Mutating a minibinder against adenosylcobinamide kinase

The target is bacterial adenosylcobinamide kinase: MLRLVTGGSCSGKSAFAEKLAIEEKKKHPAGTLYYVATMVPYDEECQERIRRHRRMRKDKDFVTRECHTDLSSLTAEKEDVFLIECLSNLLANEMYEKTGRLQEKSSAPSCVEEVIAAPVRRLAGQCAAVIVVTNEVFSEGIAFPQETALYLQLLGKSNCLLARAADSVTEVICGIPVERKK

The starting design is a 65-residue minibinder: SSLAEALEEAIRTGTKEEVAEALREFLEAVESGASPEDLNLAPGESAEEVARRFIKMYIYRIDDD

Here is the predicted structure of the unmutated complex.
Amino acid sequence: MLRLVTGGSCSGKSAFAEKLAIEEKKKHPAGTLYYVATMVPYDEECQERIRRHRRMRKDKDFVTRECHTDLSSLTAEKEDVFLIECLSNLLANEMYEKTGRLQEKSSAPSCVEEVIAAPVRRLAGQCAAVIVVTNEVFSEGIAFPQETALYLQLLGKSNCLLARAADSVTEVICGIPVERKK
Amino acid sequence: SSLAEALEEAIRTGTKEEVAEALREFLEAVESGASPEDLNLAPGESAEEVARRFIKMYIYRIDDD
Repeated sequence: MLRLVTGGSCSGKSAFAEKLAIEEKKKHPAGTLYYVATMVPYDEECQERIRRHRRMRKDKDFVTRECHTDLSSLTAEKEDVFLIECLSNLLANEMYEKTGRLQEKSSAPSCVEEVIAAPVRRLAGQCAAVIVVTNEVFSEGIAFPQETALYLQLLGKSNCLLARAADSVTEVICGIPVERKK
Repeated sequence: SSLAEALEEAIRTGTKEEVAEALREFLEAVESGASPEDLNLAPGESAEEVARRFIKMYIYRIDDD
């Protein structure tokens, strides 16, 4: 099973996705509940965000797996549940980390299926559930640097590919989950 | 101080607009061949590597944590 959870900044999408993953794990007591952490801890701000998310997960029985690039590296047992947080950071890593597979700008659009979408679908076929958190980066009202235009394009493509494959799509708006696909 | 230091400060304390402007200025300097000192390059680090790192830090900053 594949579920996509989306929302804007401070929407409550992370809390909703964690709740959803915990509920799904209860249906599969033999499995493991994984939290796939994608953020690279570059500086104190990133480290504090990571620490805050760890505190929020305390006592919720998540096993943390760090995966900054290459979702194909994830392996699963049949009853496992994965929470991937988040697709937007993972895509940034694939485009801008030395280990990323989307570094070549001219080829990156044609590689999104193989690098992002196919590994997620494969994982969802191997385990009980994969819940992917993604972001909407539109409507900020600011002029984005031209160098980030490709990122926005690839995030939109990734979100579309995953939404097409997902069994459900939920948009979280001001803490309220709104089903967009069942 | 250097362009890199100004961008780091904007990322820590600035608005999304301030970070975007500081990033634009930094990337324009990279394209124009700014000195390693202006870019605060570490030994063995290229201007492209620093630019990629800062673009990603910007994306992390505008994303919902």

The binder's third helix lies against target residues M39, V40, Y42 and the helical stretch from S88 to Y96. Its second helix meets the target loop from E140 to T148, and its tail ends near target S9. All structures and binding effects here are predicted by computation, not measured in a laboratory. Each variant is compared with the best design so far, called the reference.

D65Y, at the binder's C terminus, leaves predicted affinity about the same and is not kept. The aspartate grazes target R49 and H53, while the tyrosine brushes S9 and C10. Binder I62 gains a backbone hydrogen bond to target S9, with no evident benefit.

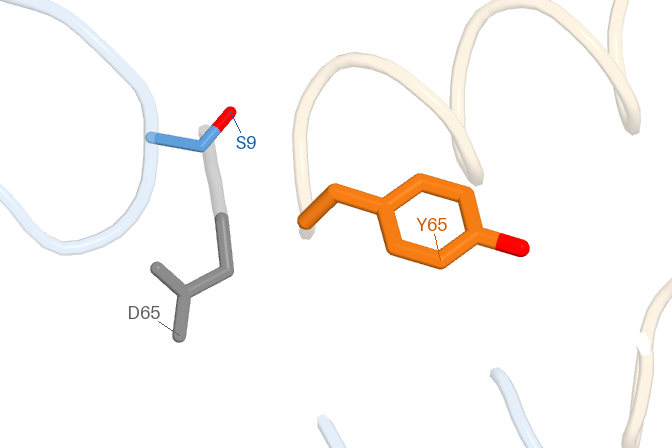
D65Y near target S9, with the old side chain gray, the new one orange and target residues blue. Each close-up shows one of several predicted models, with close polar atoms joined by dashes; the text counts only contacts that most of the models share.

Y60S, in the third helix, lowers predicted affinity. The tyrosine nestles among target M39, V40, Y42, C46 and N89, and hydrogen bonds to N93 and the V40 backbone. Serine is probably too short to fill that pocket, though the variant cannot be placed reliably on the target.

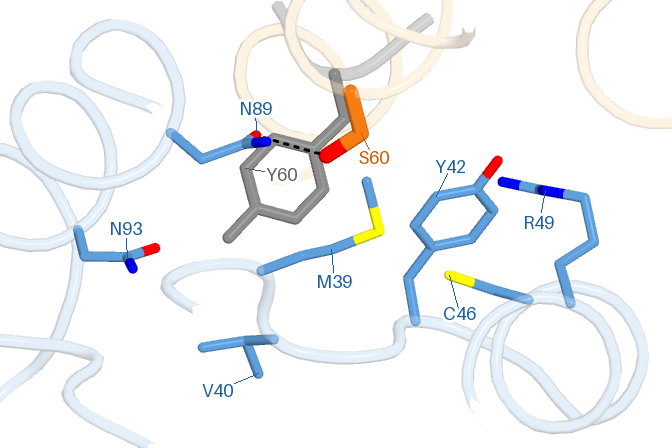
Y60S among target M39, V40, Y42, C46 and N93.

Together, R24W in the second helix and I62V in the third are predicted to bind worse. Binder R24 has no steady partner in the reference, while I62 rests on target F144. Valine may cover that ring less well, but the new pose is uncertain and either mutation could be responsible.

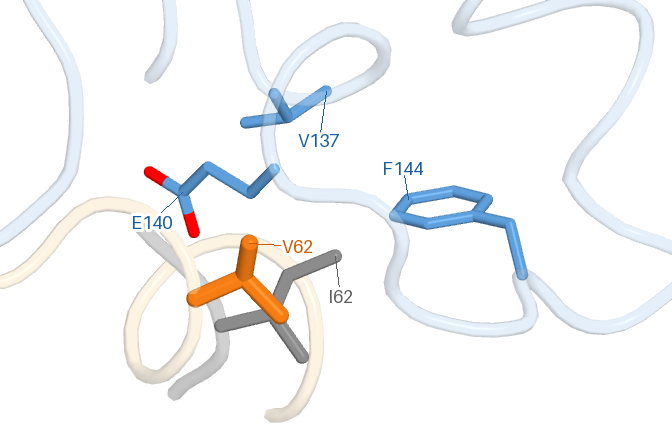
I62V beside target V137, E140 and F144.

Pairing Y60H with the tail mutation D64N also has a negative predicted effect. Binder D64 only skims target S9, C10 and R49, so the likelier cause is the smaller, more polar ring in the tyrosine's pocket. Without a dependable pose or separate variants, that remains an inference.

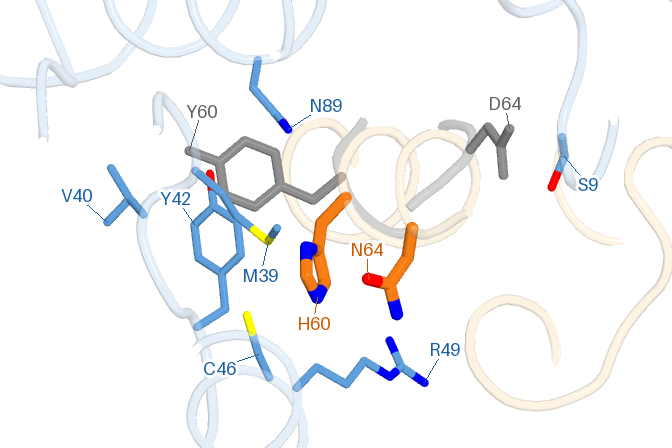
Y60H and D64N with target S9, M39, Y42 and R49.

With L27S, in the second helix, predicted affinity falls. Leucine lies against target E147, presumably along the nonpolar part of its side chain. A small polar serine would offer less cover there, although its contacts cannot be modelled with confidence.

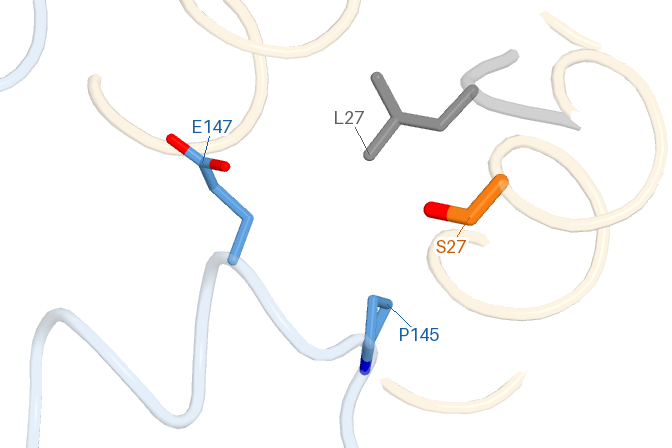
L27S near target P145 and E147.

The Y60E variant is expected to be a weaker binder, and its placement is unresolved. Glutamate removes the ring that fits against target M39, V40 and Y42, and burying a charge among those residues is probably costly.

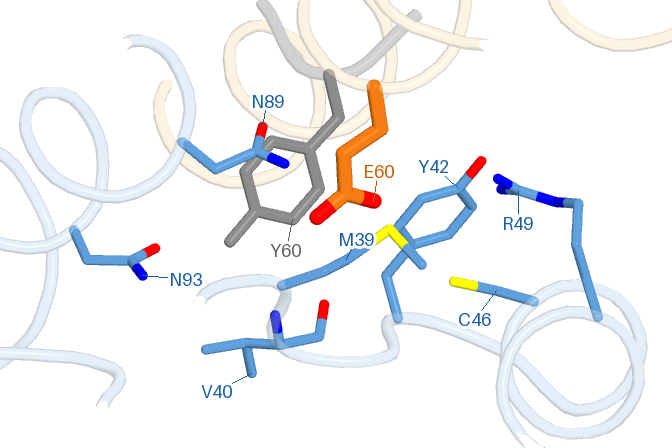
Y60E among target M39, V40, Y42, R49 and N89.

E49D, in the third helix, has an essentially neutral predicted effect, so the starting design remains the reference. The shorter acid keeps the salt bridge to target K98 but loses the packing against it, while binder R52 gains a hydrogen bond to target Q103. These small changes may offset each other.

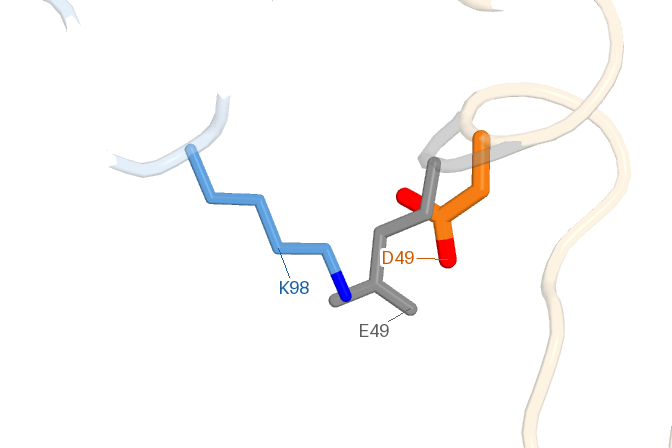
E49D beside target K98.

With K56I, in the third helix, predicted affinity rises sharply, and this variant becomes the reference. Lysine lies against target Y42, A92, N93, Y96 and E97, with a hydrogen bond to Y42 and a salt bridge to E97. Isoleucine gives up both polar bonds but retains most of the packing, and binder M57 now also meets target D43. A likely explanation is that a spot flanked by aromatic rings suits a hydrophobic side chain, and that lysine's bonds do not repay the cost of stripping water from its charge.

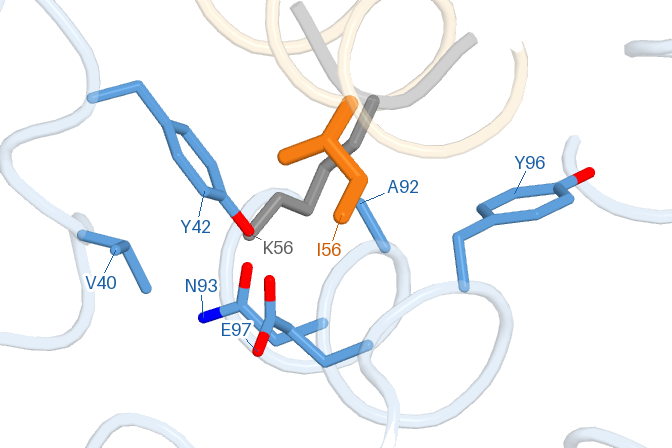
K56I among target Y42, A92, N93, Y96 and E97.

Combining E17I, in the second helix, with Y60F makes predicted affinity fall steeply, and no trustworthy pose emerges. Binder E17 has only glancing contact with target I142. Phenylalanine keeps the ring at position 60 but lacks the hydroxyl, which suggests that the hydrogen bonds to target V40 and N93 matter. A contribution from E17I cannot be excluded.

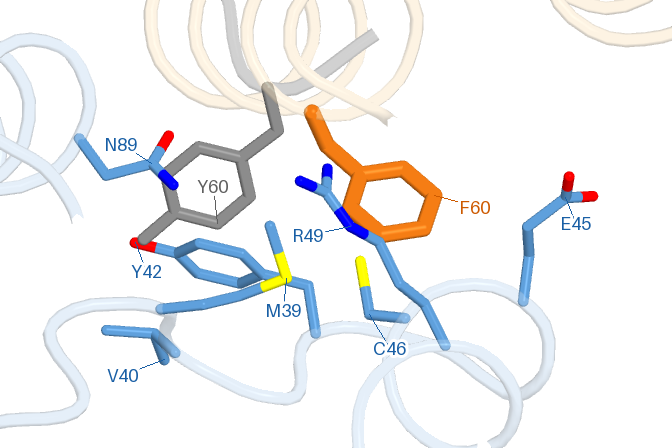
Y60F among target M39, V40, Y42, C46 and N89.

I59E, in the third helix, is predicted to bind far worse. Isoleucine occupies a hydrophobic patch formed by target A92, Y96 and Y151. Where the glutamate would settle is unclear, but it probably both spoils that packing and brings a charge onto a nonpolar surface.

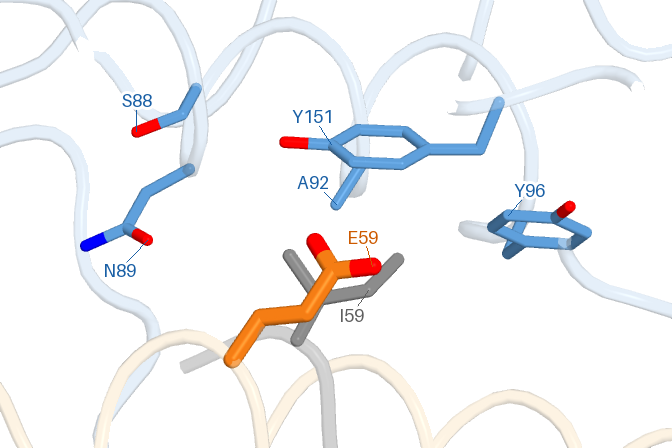
I59E overlaid on the reference pose, with target A92, Y96 and Y151.

Predicted affinity decreases with Y58I, one position earlier in the helix. Tyrosine spans target F144, P145 and T148, whereas isoleucine reaches only P145, and binder K16 loses its hydrogen bond to target S9. A broad ring seems to cover this loop better than a short, branched side chain.

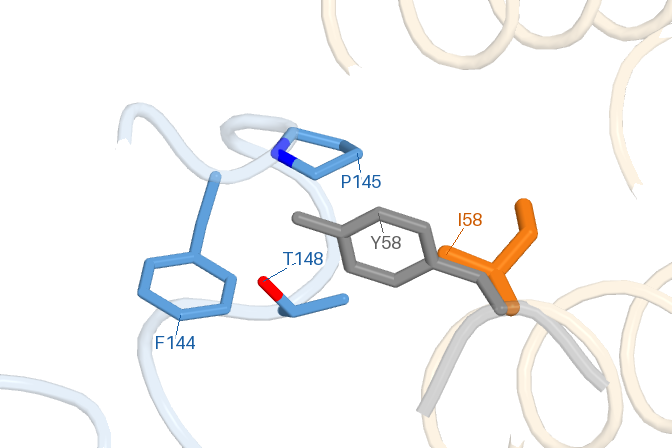
Y58I beside target F144, P145 and T148.

E17N and A20I, both in the second helix, have a negative predicted effect. Position 17 loses its faint contact with target I142, position 20 shifts from target P145 to A143, and the bond from binder K16 to target S9 again disappears. The bulkier isoleucine may nudge the helix out of place, though the two mutations are not separated.

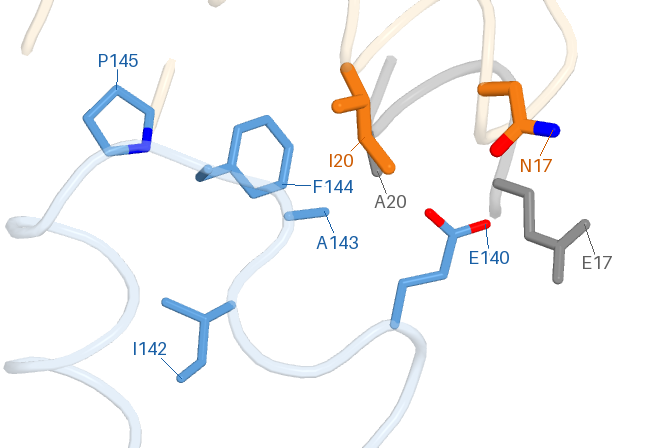
A20I and E17N near target I142, A143 and P145.

The variant with E25R, in the second helix, and Y58F is predicted to bind better and becomes the reference. Neither residue at position 25 engages the target steadily. Phenylalanine preserves the packing on target F144, P145 and T148 and adds I142. A less polar ring plausibly suits this largely hydrophobic stretch, but the charge reversal could also contribute, so the gain belongs to the pair.

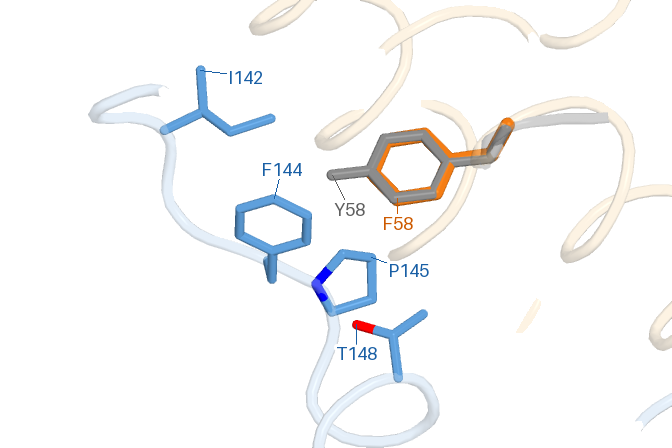
Y58F with target I142, F144, P145 and T148.

I59Y with Y60N is expected to give a much weaker binder. Y59 keeps the isoleucine's partners and adds target T148. N60 hydrogen bonds to target N89 and the V40 backbone, but loses the N93 bond and the packing on V40, Y42 and N89. Binder F58 and I62 also lose contact with target P145 and V137, respectively. An underfilled pocket at 60, crowding at 59, or both could explain the drop.

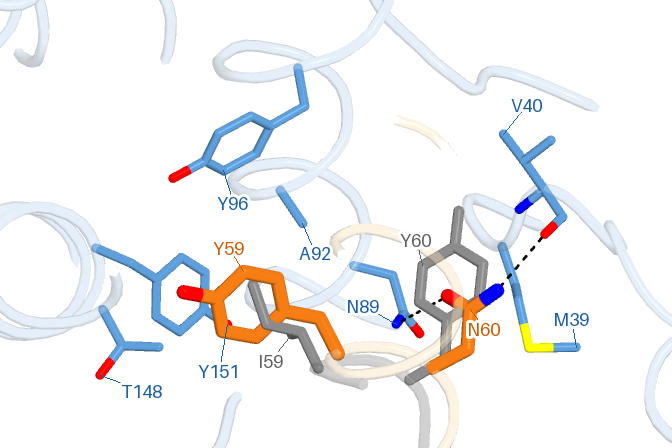
Y60N and I59Y with target M39, V40, N89, Y96 and Y151.

D63F, at the end of the third helix, increases predicted affinity and is carried forward. Aspartate forms a salt bridge with target K13 and hydrogen bonds to S88 and N135. Phenylalanine trades these for packing against target S88, N135, E140, F144, Y151 and L155. Nearby, binder I62 gains a backbone hydrogen bond to target S9 but leaves V137, binder F58 leaves target T148, and target R49 loses its bond to the binder's Y60 backbone and sits near the like-charged binder R61. Filling a partly hydrophobic pocket apparently outweighs these costs.

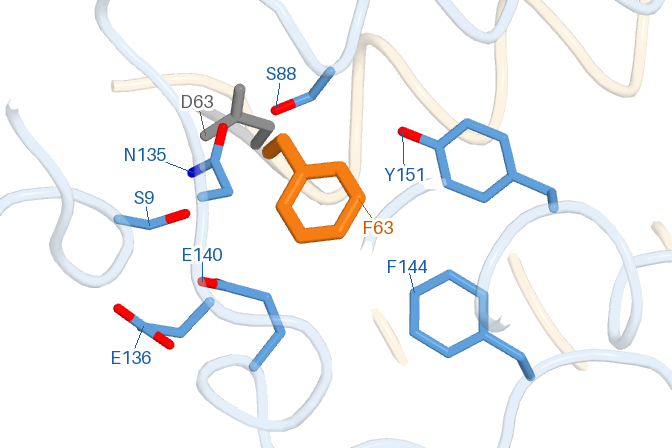
D63F among target S88, N135, E140, F144 and Y151.

E31R, in the second helix, leaves predicted affinity practically unchanged and is not adopted. Glutamate has no stable target contact in the reference, whereas arginine forms a salt bridge with target E147. Target R49 also pairs with binder D64, regains its bond to the Y60 backbone and is no longer close to binder R61. These favorable-looking contacts do not explain the flat result, although exposed salt bridges often contribute little.

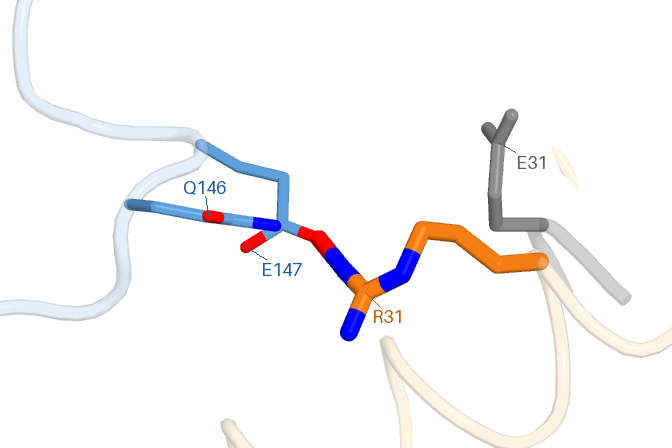
E31R near target Q146 and E147.

The best design overall carries E25R, K56I, Y58F and D63F, has a confidently modelled interface, and is predicted to bind far better than the start: SSLAEALEEAIRTGTKEEVAEALRRFLEAVESGASPEDLNLAPGESAEEVARRFIIMFIYRIFDD

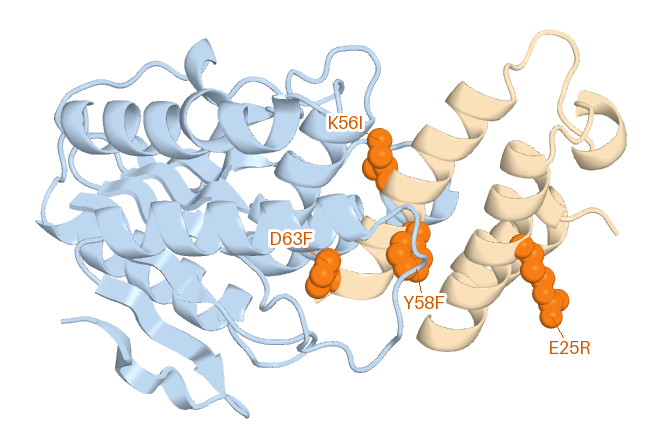
The final complex, with the target pale blue, the binder pale orange and the mutated side chains as orange spheres.

The predictions favor a binder whose third helix presents a largely hydrophobic face: isoleucine at 56 between target Y42 and Y96, isoleucine at 59 against target A92, Y96 and Y151, and phenylalanine at 63 reaching target F144, Y151 and L155. They favor tyrosine at 60, probably for both its ring and its hydroxyl, since every variant replacing it is predicted to bind worse. Along the target's 140s loop, they favor leucine at 27 and an aromatic ring at 58, where phenylalanine does best in the company of E25R.

The changes to avoid are charges at 56, 59, 60 or 63, much smaller side chains at 27, 58 or 60, and possibly extra bulk at 20. Adjusting peripheral salt bridges or the last tail residue makes little predicted difference.